The target is UPF0102 protein DIU82_02560, from unclassified Bacillota.

Target sequence: MTARARAASGRLAEAAAAQTLTALGYQILTRNYRCRRGEIDLIARHGSFIVFVEVKARRRGIPDSLEAVDARKRRRMVRAAMEYLAERRLLGAPVRFDVAAVLLDDLGRPMDVHVVQDAFWAGE

Starting nanobody sequence: DVQLVESGGGLVQPGGSLRLSCAASESNFGAYFWAWYRQGPGEQRELVAVISTSGGTFYADSVKGRFTISRDNAKNMVYLLMSNLRPEDTAVYYCNRFAGDPWGQGTQVTVSS

Predicted structure:
């Protein structure tokens, strides 16, 4: 798969994740948030939570248990989350870190999206 | 309406240990992530450690392996066990909800040879 094709699949995966999250009652606030300290794929409100979502795209396979976000990625997301909350004056809000696992077909098209709430800390 | 009281700071020699405590007047304590921050002389406040609702932890690189954050939801307490302290750890330490506001008075930790 070329770099351009991977980028296209990544954008499709994020769009599918956002659509699934919306169907599950999330309100998407920001996509592809970036700051000096890190980046976050999707940021949403779900109930009283501000939710930071990592989108993990994978080709066909059995998602047994969602693997924890590795320690380096966790560090970057935590720092970016702090910056986002400060910028948007959402200090003190309860937060959650979710994972949206997107299954891709052989052509890189999203087939299914599985959202695991509070999965960010799994495997710590 | 959240009140935060940090304690347990003091003067300690390099290599020493301290245990910081944070009493939080938060009725929904268990629903929040809790964190320790510190602010050294002339520096901005920096994140030191975070503990999630499920007990997962995150540490700044400068303290990883030496500091341990914990929580006691029954007592509305957050703790920071600091081991193998270094002069660079000298700071006022604050607890709060993750990205929380406002701040308590903090507790001074001074590590000097």
């Amino acid at each position: 798969m070329t770099a351009r094709a991977r980028a296209a699949s990544g954008r499709l995966a994020e769009a599918a994740a956002a659509q699934t999250l919306t169907a599950l009652g999330y309100q998407i606030l920001t996509r592809n948030y970036r700051c000096r300290r890190g980046e976050i794929d999707l940021i949403a409100r779900h109930g009283s939570f501000i939710v930071f979502v990592e989108v993990k795209a994978r080709r066909r396979g059995i998602p047994d248990s969602l693997e924890a976000v590795d320690a380096r990625k966790r560090r970057r997301m935590v720092r970016a989350a702090m910056e986002y909350l400060a910028e948007r004056r959402l200090l003190g809000a309860p937060v959650r870190f979710d994972v949206a696992a997107v299954l891709l077909d052989d052509l890189g098209r999203p087939m299914d999206v599985h959202v695991v709430q509070d999965a960010f800390w799994a495997g710590e | 309406d959240v009140q935060l009281v940090e304690s347990g700071g003091g003067l300690v020699q390099p290599g020493g240990s301290l245990r910081l405590s944070c009493a939080a007047s938060e009725s929904n304590f268990g629903a929040y992530f809790w964190a320790w921050y510190r602010q050294g002389p002339g520096e901005q406040r920096e994140l030191v450690a975070v503990i999630s609702t499920s007990g997962g932890t995150f540490y700044a690189d400068s303290v990883k392996g030496r500091f341990t954050i914990s929580r006691d939801n029954a007592k509305n307490m957050v703790y920071l066990l600091m081991s193998n302290l270094r002069p660079e750890d000298t700071a006022v330490y604050y607890c709060n909800r993750f990205a929380g506001d406002p701040w308590g008075q903090g507790t001074q930790v001074t590590v000097s040879s």

Every structure and binding outcome here is computed, and none is measured.

## G100Y

Plainly put, does G100Y, in the binder's CDR3, help or harm binding? It is predicted to harm it. A flexible glycine becomes a bulky aromatic residue, but neither version can be placed reliably on the target, so contacts cannot say why. The starting design remains the incumbent, the best design so far and the basis for the next variant.

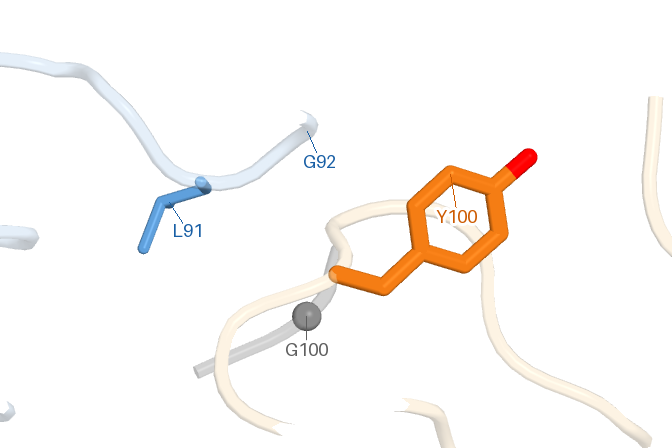
G100Y near target L91 and G92, with the old side chain gray, the new one orange and target residues blue. Throughout, dashed lines are the polar contacts of just the one model drawn; the discussion ignores those that don't recur across predictions.

## G56S/D101S

Is the G56S/D101S variant a better binder than the incumbent? No, it is predicted to be poorer. Serines replace a CDR2 glycine and a CDR3 negative charge. The binding mode stays uncertain, and neither edit can be blamed alone.

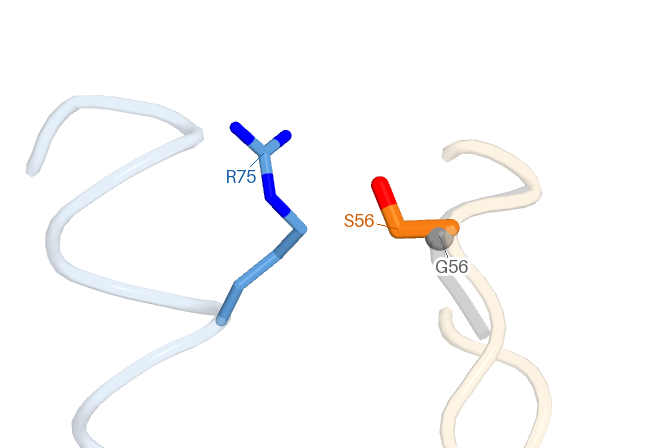
G56S near target R75, with the old binder laid onto the new pose.

## G56P

True or false: with G56P, the binder falls behind the incumbent? True, predicted binding is weaker. Proline restricts the backbone, so CDR2 may need glycine's freedom here, though there is no trustworthy complex to check this against.

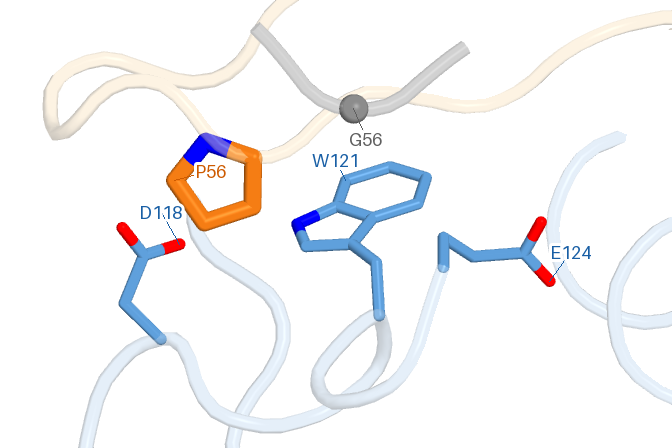
G56P with target D118, W121 and E124.

## R97T

Is the R97T variant a stronger binder? No, it is modelled as weaker. CDR3 trades a long, positive side chain for a short, neutral one, and the binder's placement remains unresolved.

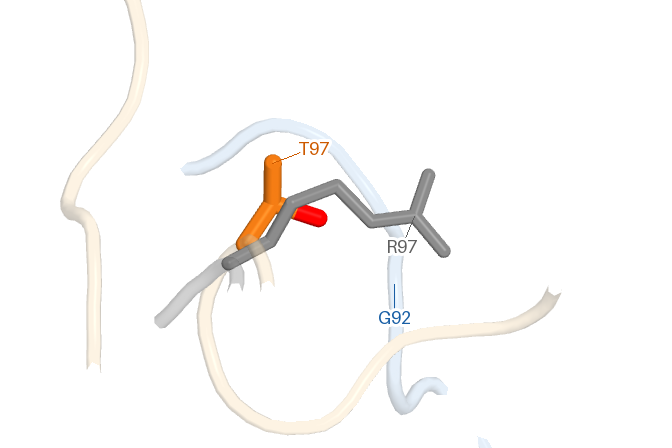
R97T beside target G92.

## A99E

Is A99E predicted to strengthen or weaken binding? To weaken it. The edit adds size and negative charge to CDR3, but without a dependable structure we cannot tell which matters.

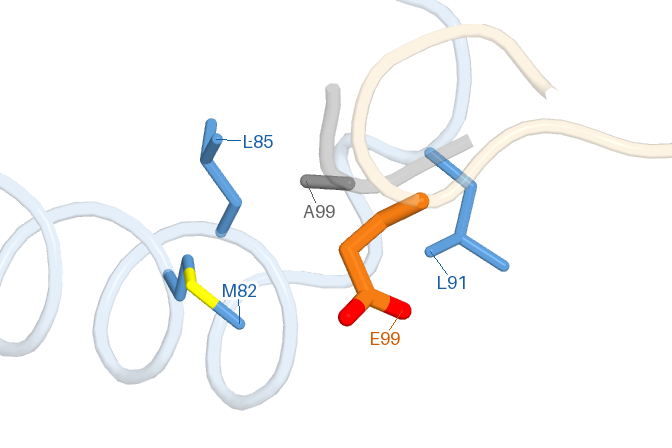
A99E with target M82, L85 and L91.

## S52N/F58Q

S52N/F58Q: good idea or bad idea? Bad idea, as computed binding drops. Both CDR2 positions receive polar amides, one at the expense of an aromatic ring. The model again offers no reliable contacts to interpret.

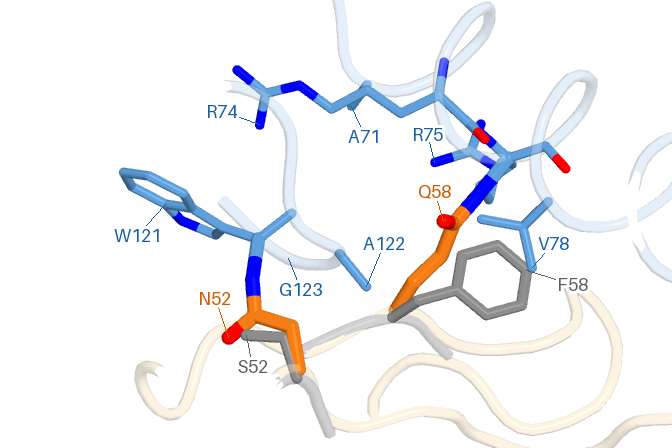
S52N/F58Q with target residues including R74, R75, V78 and W121.

## F58L

Does F58L help or harm? It helps predicted binding, and this variant becomes the incumbent. The binder now has a credible position, with L58 of CDR2 resting against target R74, R75 and V78 on a helix, and against target W121. Leucine plausibly fits the valine and the arginines' hydrocarbon stems better than a flat ring does.

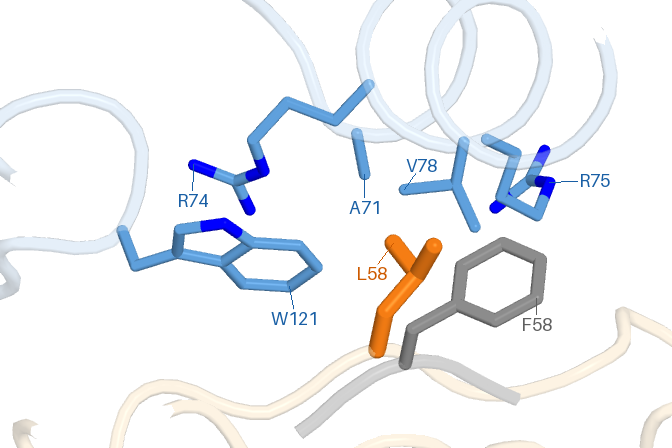
F58L among target A71, R74, R75, V78 and W121.

## A99G

Would you expect A99G to make a better binder than the incumbent? The prediction is a poorer one. Binder A99 touches target M82 and L85, and its backbone hydrogen-bonds to that of target G92. With glycine, the placement becomes uncertain again. Removing the methyl group probably costs a hydrophobic contact and loosens CDR3.

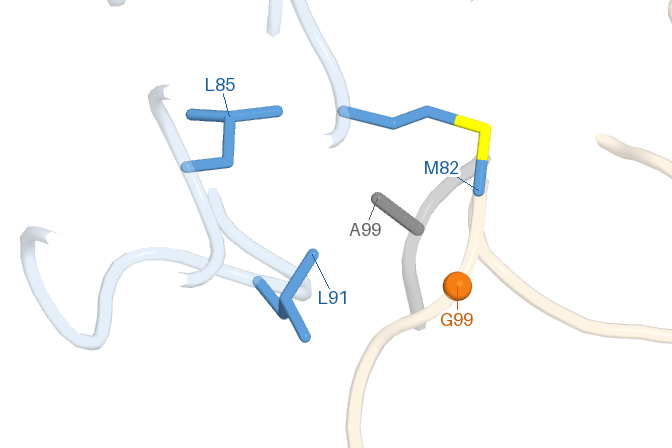
A99G near target M82, L85 and L91.

## Y59R

True or false: Y59R costs the binder some affinity? False, predicted binding is about the same, and the incumbent stays. Either side chain at this CDR2 position only grazes target R75. Elsewhere, binder L47 meets target M82 and binder D61 meets target R75, while binder Y32 leaves target A93, to no clear net effect.

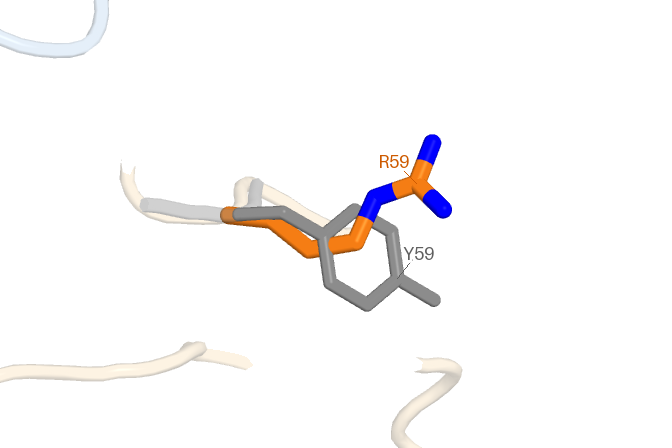
Y59R, with no target residue close enough to be drawn.

## F33Y

Is the F33Y variant a stronger binder than the incumbent? Yes, it is predicted to be far stronger, and the edit is carried forward with F58L.

In CDR1, F33 lies against target V95, F97 and W121. Y33 lies along the target strand at V95, R96 and F97, touches target F120, and hydrogen-bonds to target D118 and the F97 backbone. Binder S52 and L58 switch from target W121 to F120, which binder V50 also reaches. Tyrosine seems suited to this spot, offering a ring to the hydrophobic surface and a hydroxyl to its polar neighbours.

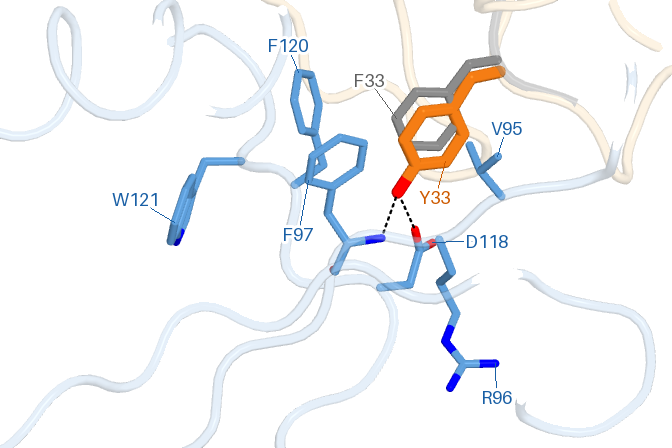
F33Y with target V95, R96, F97, D118, F120 and W121.

## V50F/G56A

Should we expect V50F/G56A to strengthen or weaken binding? It is predicted to weaken it greatly. In CDR2, V50 sits against target F120, while G56 skims that same target loop. F50 instead meets target W121, and A56 meets target W121 and E124. Binder Y33, S52 and L58 all lose target F120. The added bulk may rearrange the loop, but the edits' effects cannot be separated.

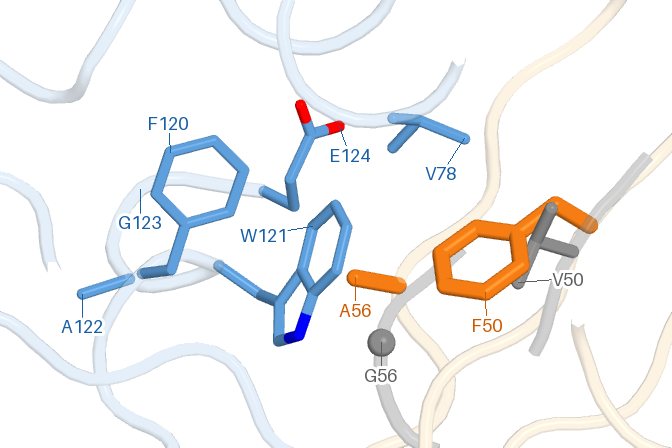
V50F/G56A with target residues including V78, F120, W121 and E124.

## L58A/G100R

How about L58A/G100R, good idea or bad? Bad, since modelled binding falls sharply. The incumbent's L58 spans target R74, R75, V78 and F120, and its G100 just brushes target G92. The variant has no dependable placement. Alanine may leave a gap, arginine may crowd CDR3, or both.

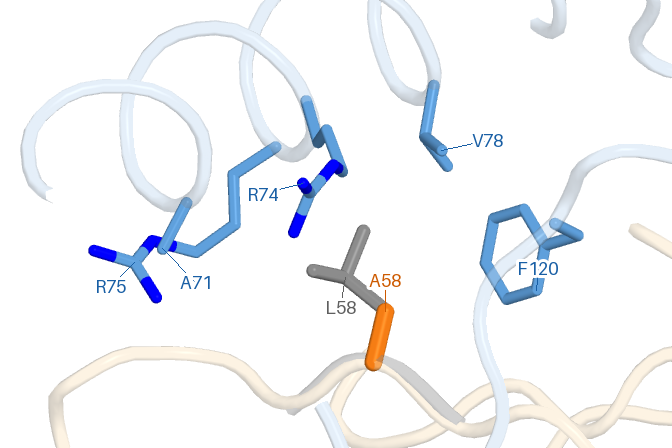
L58A near target A71, R74, R75, V78 and F120, with the variant laid onto the earlier design's pose.

## Y33M

Does Y33M help or harm? Neither, really: predicted binding holds about steady, and the incumbent keeps Y33. Methionine gives up tyrosine's hydrogen bonds and touches target V95, F97 and W121, while binder V50, S52 and L58 lose target F120.

These contacts resemble those seen with phenylalanine, which fares much worse, so they do not explain the result. A flexible side chain may simply fit better. Neither tyrosine's hydrogen bonds nor the F120 contacts appear indispensable.

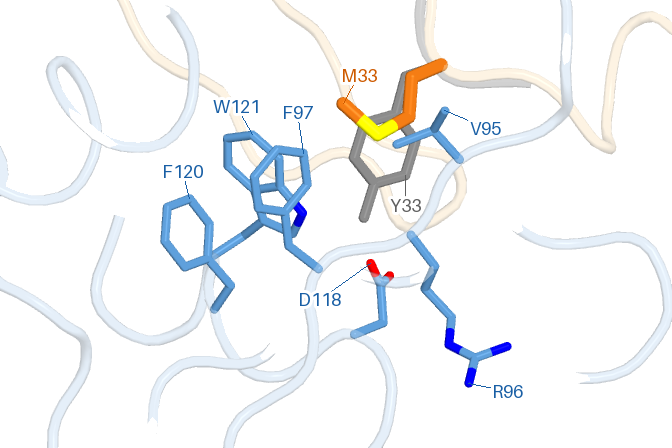
Y33M with target V95, R96, F97, D118, F120 and W121.

## A99F

Does A99F give us a better binder than the incumbent? No, a far poorer one in the prediction. Binder F99 keeps alanine's backbone hydrogen bond to target G92 and presses against target M82, L85 and V95. However, the binder shifts, and its Y33 trades target V95 and F120 for W121. The ring seems to win its own contacts by disturbing the wider fit.

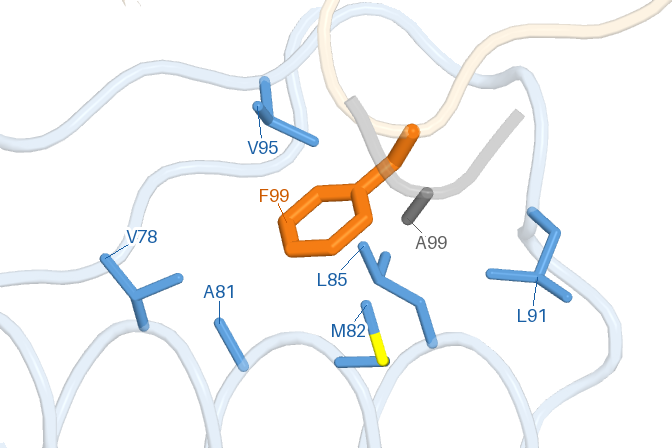
A99F among target residues including M82, L85, L91 and V95.

## G100V

True or false: with G100V, the binder no longer matches the incumbent? True, it is predicted to bind far less well. Binder G100 makes only glancing contact with target G92, yet valine leaves the whole complex uncertain. Since tyrosine also fares poorly here, CDR3 may need glycine's small size or its unusual backbone angles.

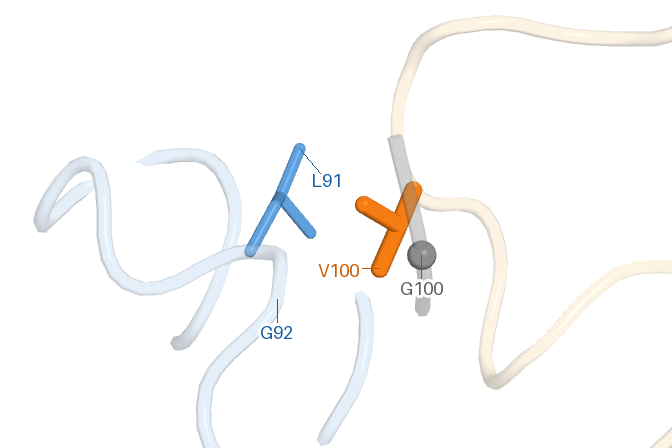
G100V beside target L91 and G92.

## A31I/T57S

Is the A31I/T57S variant a stronger binder? Yes, it is computed to be stronger and becomes the incumbent. In CDR1, A31 scarcely reaches target F49, whereas I31 nestles against target P94. In CDR2, T57 has a backbone hydrogen bond to target W121, which S57 loses, keeping only light contact with that loop. The new hydrophobic contact could explain the gain, but neither edit is tested alone.

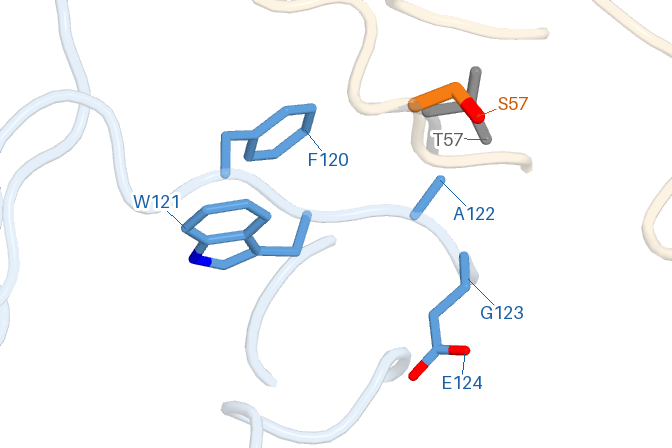
T57S beside target F120, W121, A122, G123 and E124.

## What the target wants

The best design overall carries A31I/F33Y/T57S/F58L. It is predicted to bind far better than the start, with a confidently modelled interface.

Final sequence: DVQLVESGGGLVQPGGSLRLSCAASESNFGIYYWAWYRQGPGEQRELVAVISTSGGSLYADSVKGRFTISRDNAKNMVYLLMSNLRPEDTAVYYCNRFAGDPWGQGTQVTVSS

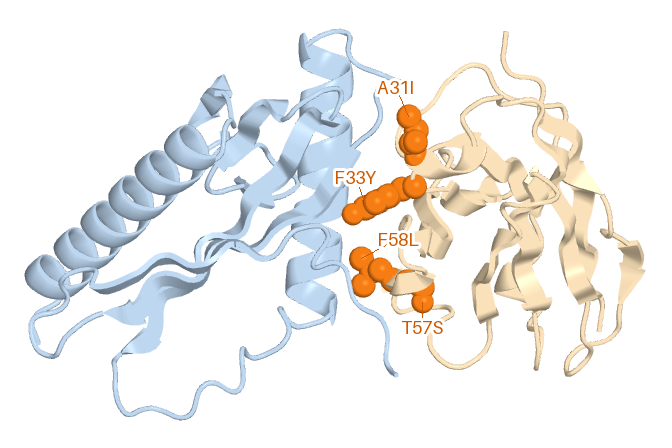
The final complex, with the target pale blue, the binder pale orange and the side chains changed by A31I/F33Y/T57S/F58L as orange spheres.

The predictions favor closely fitted hydrophobic side chains. Binder position 58 does best with leucine, against the target's R74, R75 and V78. Binder position 33 prefers tyrosine or methionine to phenylalanine along the target's V95 to F97 strand. Isoleucine at binder position 31, against target P94, is favored at least alongside S57.

Unedited residues also carry the modelled interface, though their preferences are untested. Binder F98 covers target V78, A81, M82, L85, V95 and F97. Binder T53 and S54 hydrogen-bond to target D118, and framework D61 forms a salt bridge with target R75.

In the binder's CDR3, the predictions favor keeping R97, A99 and G100, avoiding glycine, glutamate or phenylalanine at 99 and added bulk at 100. In CDR2, they argue against proline at 56 and, more tentatively, for leaving V50 and G56 as they are.